The target is a bacterial NADPH-dependent 7-cyano-7-deazaguanine reductase.

Target sequence: MAALTPSKTIESFPNPHPDNTYTIQFSTQEFTTLCPLTGQPDFASIHVEYCPGEKCLESKSIKQFLWSFRDEGNFHEDVTNLILNEMVRACQPKWMVVTGHFNARGGIDFIIKARHDAK

Starting minibinder sequence: QSEFDDDFDDFSLVIRVFVDAENYREFFRDQLREFERREGRGRRLRWRIYREDGLSVLEIYDSFF

The predicted pose of the binder on its target:
């Protein structure tokens, strides 16, 4: 079995039930990125919820995509919106919500929620 | 949940599919088939089906071996 590697490429595949309305969620407790000011790791839970249109997000590429931020400096608001925008570009969902829950040092949590609705 | 293989040396995802349909078993079987086809060679796929807030839910644990 090949090891999982980081990648900014998000893959999609044809929705097997395009005429149905249903919801898909992805969640992970293991998201990490770097604080751009201090270089220290920020830890987060990422939750994605979407209603697919013509395409669904491929789960292995989602893992590789989310993992690809671990060695990059990203502000919480920026990375949460970037995740939303890249996933929307990949699958053009009817709607999508990305929620990032970041555990900042000092006991302050930041929750960033970004939403897209198809036009 | 704790009885499943919990290999956490990979980046872990939990995937949930929600549907309100009487034929949810056929729907979920199709979803699982697509998932296995896309992965190409997974070992035993770990999943469960349950009800939540009047919806049927397929939950998939995405791990490698």
């Amino acid at each position: 079995m090949a090891a999982l590697t980081p990648s900014k490429t998000i893959e999609s595949f044809p929705n097997p039930h395009p005429d149905n309305t249903y919801t898909i969620q992805f969640s992970t407790q293991e998201f990490t990125t770097l604080c751009p000011l201090t270089g220290q790791p920020d830890f987060a839970s990422i939750h994605v919820e979407y209603c697919p249109g013509e395409k669904c997000l491929e789960s292995k590429s989602i893992k590789q995509f989310l993992w690809s931020f671990r060695d990059e400096g990203n502000f919480h608001e920026d990375v949460t919106n970037l995740i939303l925008n890249e996933m929307v570009r990949a699958c053009q969902p009817k709607w999508m919500v990305v929620t990032g829950h970041f555990n900042a040092r000092g006991g302050i949590d930041f929750i960033i929620k970004a939403r897209h609705d198809a036009k | 949940q704790s009885e499943f293989d919990d290999d956490f040396d990979d980046f872990s995802l939990v995937i949930r599919v929600f549907v309100d349909a009487e034929n949810y078993r056929e729907f979920f079987r199709d979803q699982l088939r697509e998932f296995e086809r896309r992965e190409g060679r997974g070992r035993r796929l770990r999943w469960r089906i349950y009800r939540e807030d009047g919806l049927s839910v397929l939950e998939i644990y995405d791990s490698f071996f």

All structures and binding outcomes described here are computed, not measured.

Round 1 applies F27->K + F65->M to the starting binder. F27, in the binder's helix, rests against target H17, N20 and Y22, while the terminal F65 has no steady contact. Modelled with the target, the variant is seemingly a weaker binder and is dropped. It has no reliable bound pose to inspect. Losing the F27 ring is the likelier cause, though the swaps are not tested separately.

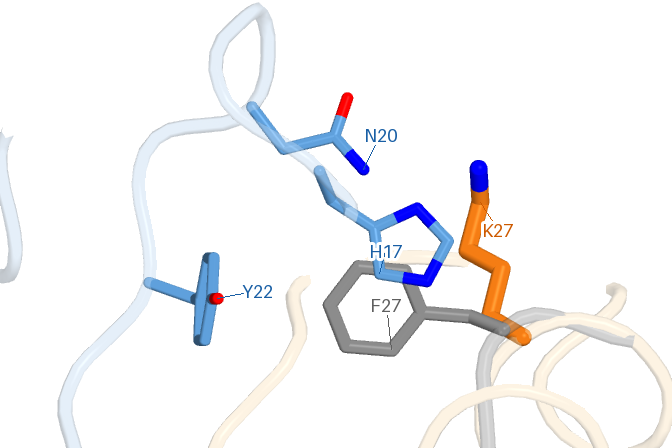
F27->K beside target H17, N20 and Y22, with the old side chain gray, the new one orange and target residues blue. Here and below, any dashes link polar atoms that lie close in one sampled model; the text counts only contacts that most of the models share.

Round 2 tries Q31->M, where the helix glutamine only grazes target P16, H17 and Y22. Put simply, the swap is predicted to make the binder stick more tightly. Methionine settles against all three, although binder L13 loses target I62. A flexible nonpolar chain probably suits these rings better than a polar amide. M31 joins the parent sequence, the best design so far and the base for further swaps.

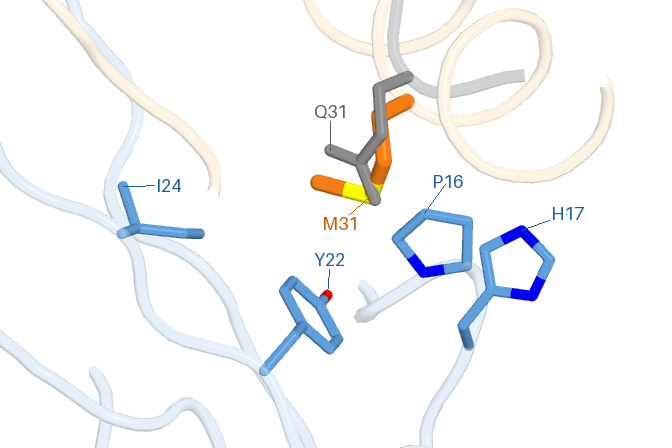
Q31->M with target P16, H17, Y22 and I24.

Round 3 makes F11->I. This loop phenylalanine touches target T28, E30, K63, L66 and W67, and its backbone hydrogen-bonds to K63. Predicted binding remains comparable, so F11 stays. Isoleucine retains T28, L66 and W67, while binder L13 trades target F26 for I62. A smaller hydrophobic side chain appears sufficient here.

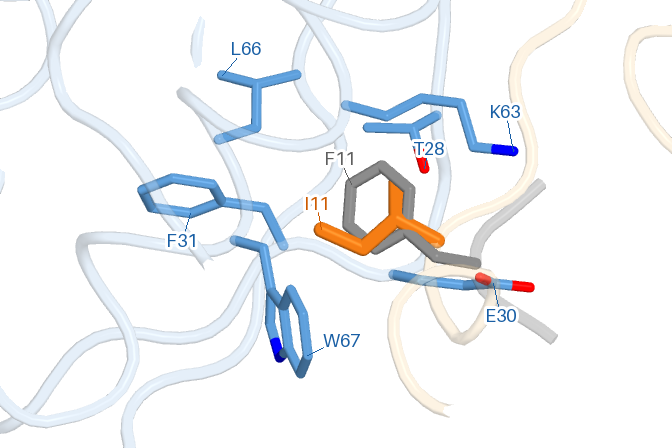
F11->I with target T28, E30, F31, K63, L66 and W67.

Round 4 introduces R41->E at a loop position with no steady target contact. The modelled variant appears to bind more strongly, and E41 is kept. It makes no steady contact either, so any effect is probably indirect. Binder F35 gains target F26 and S59, and L13 regains I62. Binder E39 escapes the like charge of target E58 but gives up its hydrogen bond to S59, and binder R38 leaves target F13.

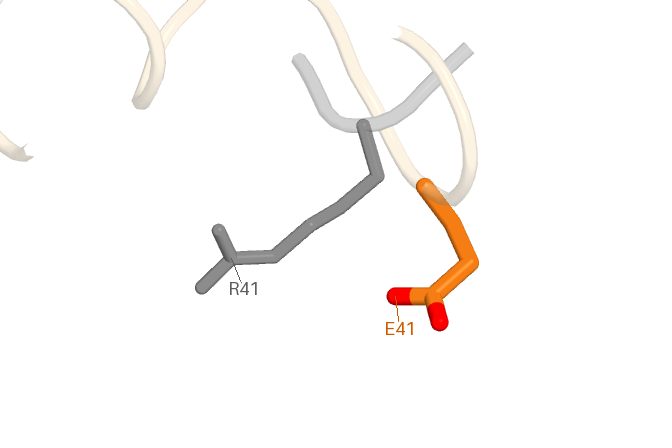
R41->E, with no target residue near enough to draw.

Round 5 pairs M31->L + F35->S in the helix. M31 lies against target P16 and Y22, and F35 against target F13, F26 and S59. The pair is predicted to stick far less tightly and is discarded. Leucine reaches only P16 and serine merely brushes F13. Binder E34 and D62 also lose target P16 and S59, respectively. Reduced hydrophobic cover is a plausible cause, with neither swap isolated.

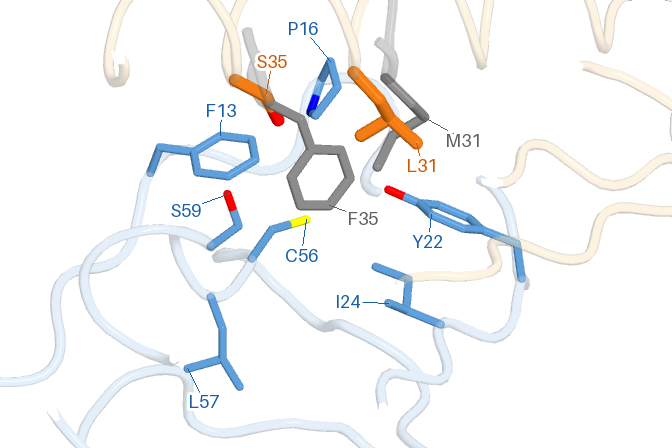
M31->L + F35->S with target F13, P16, Y22, I24, C56, L57 and S59.

Round 6 tests R16->F in the binder's first strand, where R16 pairs backbone to backbone with target Q25. Computed binding deteriorates, and R16 stays. Phenylalanine preserves the pairing and leans on Q25, but binder F35 loses target F26 and binder E39 again approaches target E58. Those shifts may outweigh the local gain.

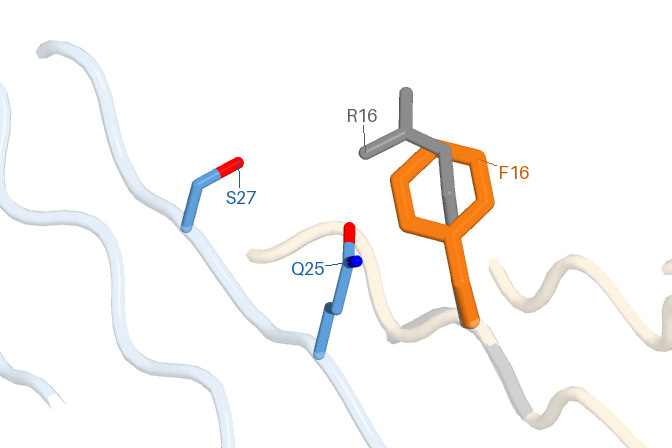
R16->F with target Q25 and S27.

Round 7 combines R16->Y + D62->W. R16 pairs with target Q25, while D62, in the third strand, hydrogen-bonds to target S59 and forms a salt bridge with target K63. In the model, this is a much weaker binder, and neither swap is kept. Tyrosine adds packing on Q25, and tryptophan rests on S59 without either polar bond. Binder E39 and R43 now sit near like charges, target E58 and K63. Poorer charge matching may compound the cost of a ring at position 16.

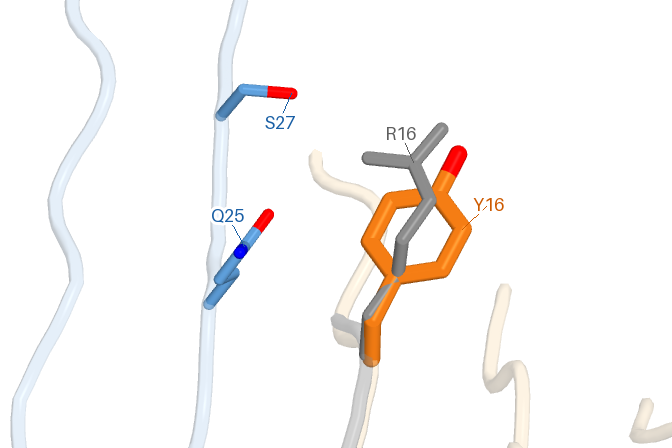
R16->Y with target Q25 and S27.

Round 8 makes S12->A + F35->Y. The loop residue S12 bonds through its backbone to target T28 and E30, and F35 touches target F13, F26 and S59. Together the swaps are expected to tighten binding, and both enter the parent sequence. Alanine keeps the backbone bonds, and tyrosine keeps F13 and S59. Binder D7 and E39 gain target W67 and K60, respectively, so the benefit may lie in how the whole binder sits. Neither swap can be credited alone.

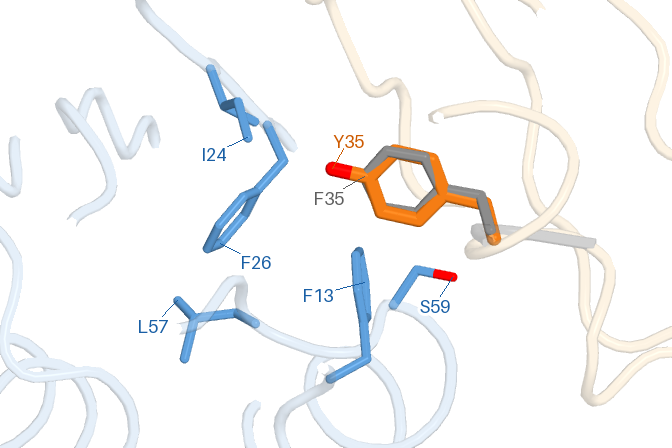
F35->Y with target F13, I24, F26, L57 and S59.

Round 9 changes two loop residues, A21->V + S63->P. A21 has no steady contact, and binder S63 just skims target K63. Predicted binding improves, and both are carried forward. Valine brushes target N20, and the proline backbone accepts a hydrogen bond from K63. Binder F64 takes over from D7 on target W67, while binder E39 eases off target K60. Proline may steady the tail, though its share of the gain is unknown.

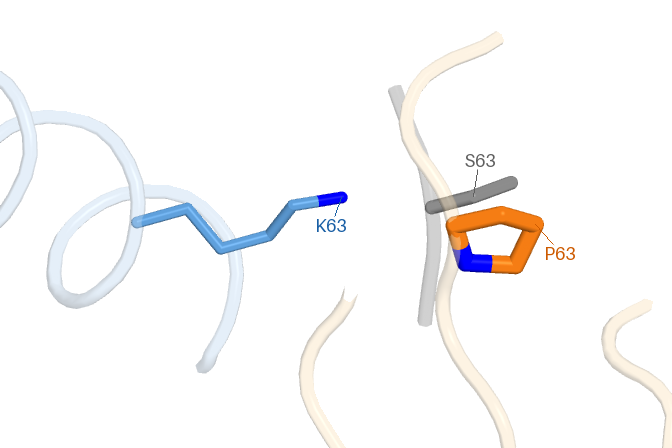
S63->P with target K63.

Round 10 tries F27->Y, adding a hydroxyl to the ring that lies against target H17, N20 and Y22. The modelled variant looks much weaker as a binder, so F27 remains. Tyrosine still touches H17 and gains a hydrogen bond to N20, but loses Y22. The new bond seemingly cannot repay the lost aromatic packing.

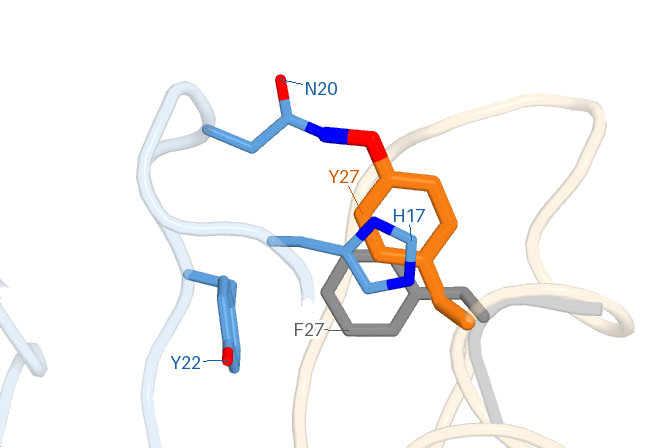
F27->Y with target H17, N20 and Y22.

Round 11 makes V14->A, where the first strand pairs with the backbone of target S27. The binder is predicted to stick less tightly, and the swap is dropped. The pairing survives, but binder P63 loses its bond to target K63, and F64 leaves target L4 and K63. Alanine's lower preference for strands may contribute.

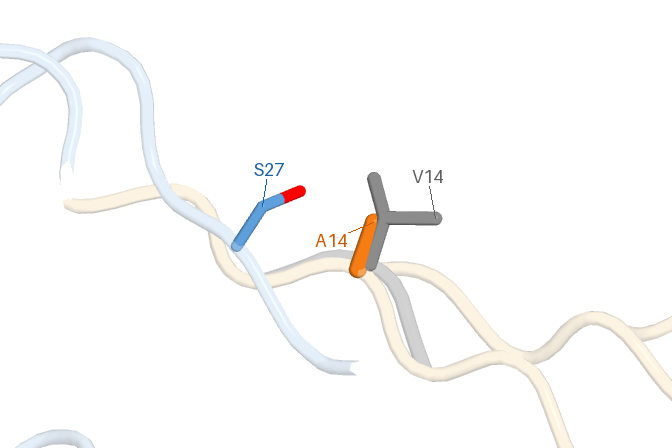
V14->A with target S27.

Round 12 places Q1->W at the binder's N terminus, which has no steady target contact. Computed binding stays comparable, and the parent sequence is unchanged. Tryptophan finds no lasting partner either, presumably because it lies outside the interface.

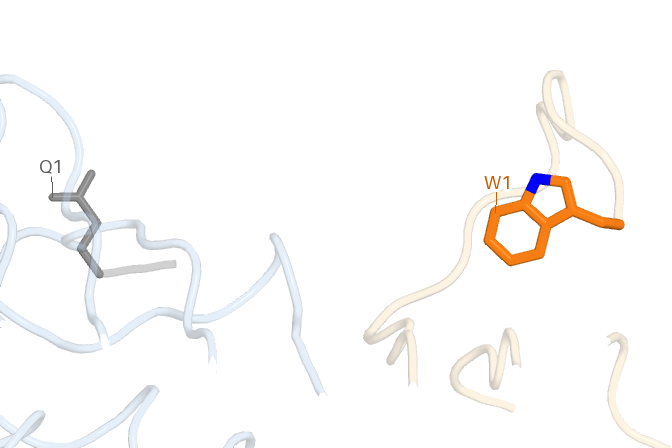
Q1->W, with the old binder overlaid on the new pose and no target residue near enough to draw.

Round 13 joins R16->K + E39->R. R16 pairs with target Q25, and the loop residue E39 lightly touches target K60. The modelled variant seems no different as a binder and is not adopted. Lysine maintains the pairing. Arginine hydrogen-bonds to target S59 and lies along K60, but also nears the positive K63, so gains and costs may cancel.

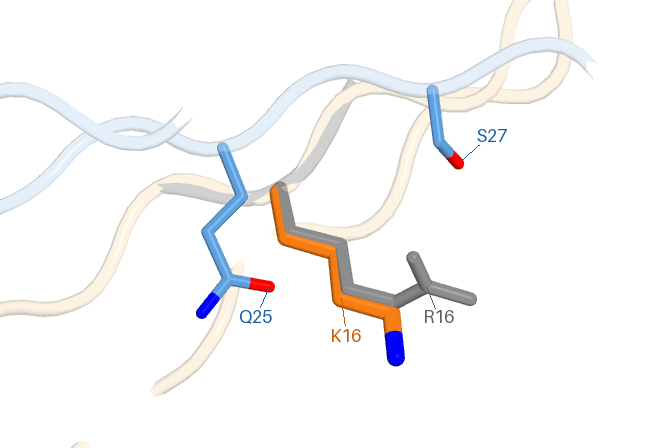
R16->K with target Q25 and S27.

Round 14 tests V14->M at the backbone pairing with target S27. The binder is expected to stick just as before, and V14 stays. The pairing holds. The tail loses the same contacts as with alanine, but the binder's F64 backbone now bonds to target K60 and K63. These bonds may compensate, or methionine may support the strand better than alanine does.

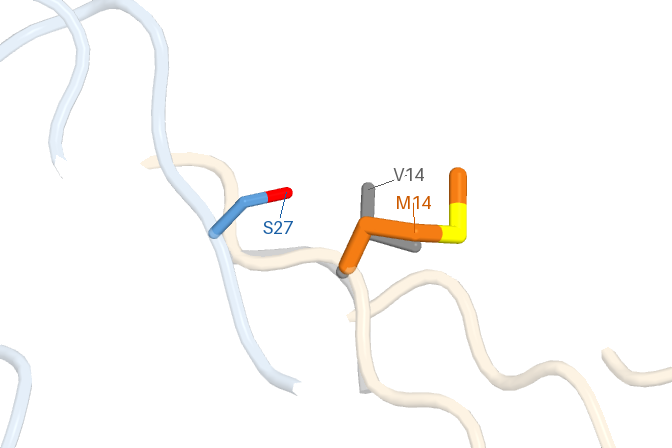
V14->M with target S27.

Round 15 makes M31->F, replacing the helix methionine that rests on target P16 and Y22. Predicted binding deteriorates sharply, and M31 is retained. Phenylalanine keeps both contacts and adds target F13 and I24, while binder F64 loses target W67. The contacts do not readily explain so large a drop, though a rigid ring might fit less comfortably than a flexible chain.

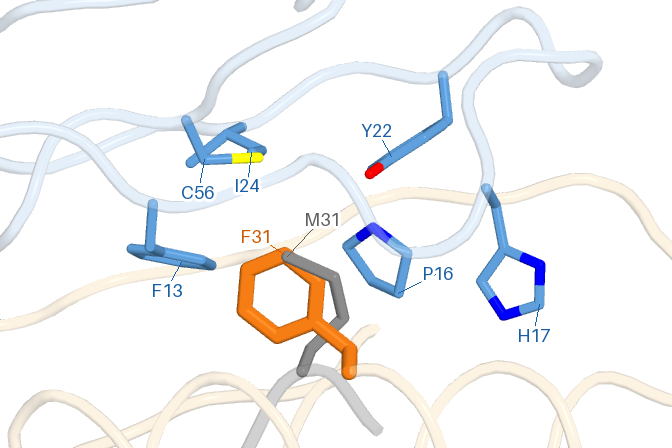
M31->F with target F13, P16, H17, Y22, I24 and C56.

Round 16 pairs E26->R + Y35->R in the helix. E26 has no steady contact, while Y35 lies against target F13 and S59. As modelled, the variant is a far weaker binder and is set aside. R26 makes no steady contact, and R35 hydrogen-bonds to S59 but no longer covers F13. As in round 5, losing the ring at position 35 is a likely cause, though a second swap again clouds the reading.

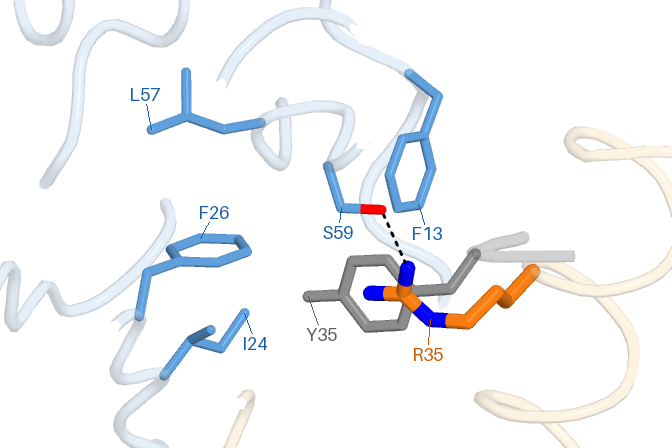
Y35->R with target F13, I24, F26, L57 and S59.

Round 17 tries F4->L in the N-terminal loop, where F4 only grazes target R70. The predicted grip is about the same, so F4 stays. Leucine has no steady contact, suggesting that the glancing touch contributes little.

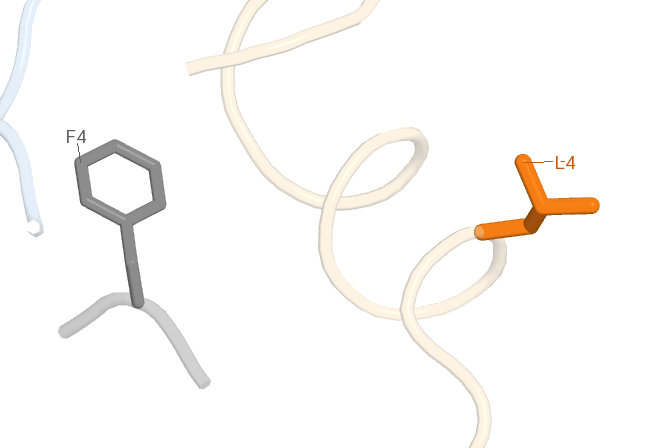
F4->L, with the old binder overlaid on the new pose and no target residue near enough to draw.

Round 18 combines I15->V + F27->L. The strand residue I15 lightly touches target I24, Q25, F26 and S59, and F27 sits against target H17, N20 and Y22. Computed binding deteriorates greatly, and the parent sequence stands. Valine settles on F26, but leucine keeps only H17, and binder D30 loses its hold on that histidine. The result fits a need for phenylalanine at position 27, although I15->V may contribute.

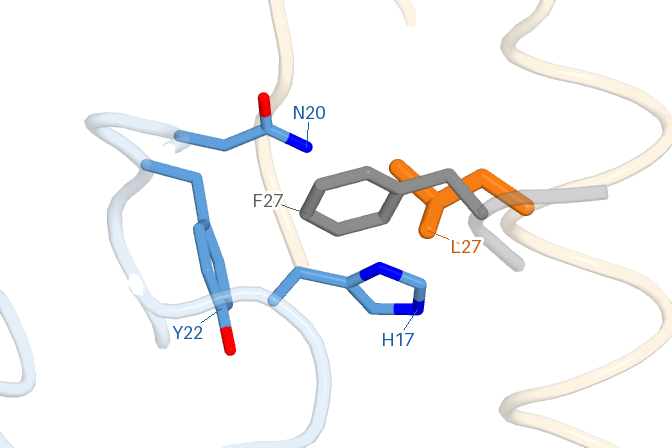
F27->L with target H17, N20 and Y22.

The best design overall is the parent sequence from round 9, carrying S12->A + A21->V + Q31->M + F35->Y + R41->E + S63->P. It is predicted to bind far better than the start, with a confidently modelled interface.

Final sequence: QSEFDDDFDDFALVIRVFVDVENYREFFRDMLREYERREGEGRRLRWRIYREDGLSVLEIYDPFF

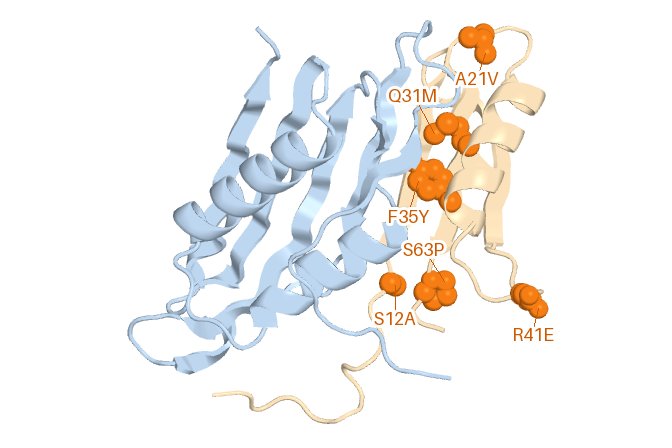
The final complex, with the target pale blue, the binder pale orange and side chains that differ from the start as orange spheres.

The predictions favor a binder whose strand pairs through positions 14, 16 and 18 with the backbone of target S27, Q25 and T23. Hydrophobic side chains flank this pairing: binder L13 meets target F26 and I62, binder V17 and V19 meet target Y22, and either phenylalanine or isoleucine at position 11 meets target W67. Position 14 accepts valine or methionine but fares worse with alanine. Position 16 does best with arginine, or apparently lysine, and aromatic rings there are best avoided.

On the helix, the models favor phenylalanine at position 27 against target H17, N20 and Y22, where even tyrosine is costly. Position 31 prefers flexible, nonpolar methionine to glutamine or phenylalanine against target P16 and Y22. Position 35 seems to want an aromatic ring against target F13 and S59, though that evidence comes only from paired swaps.

Toward the tail, the favored design keeps the salt bridge from D62 to target K63, followed by proline and a phenylalanine that reaches target W67. Glutamate is preferred to arginine at binder position 41 despite making no steady contact, while the swaps at positions 1 and 4 change little. Extra contacts alone are a poor guide, since R16->F and M31->F each add local packing and still weaken predicted binding.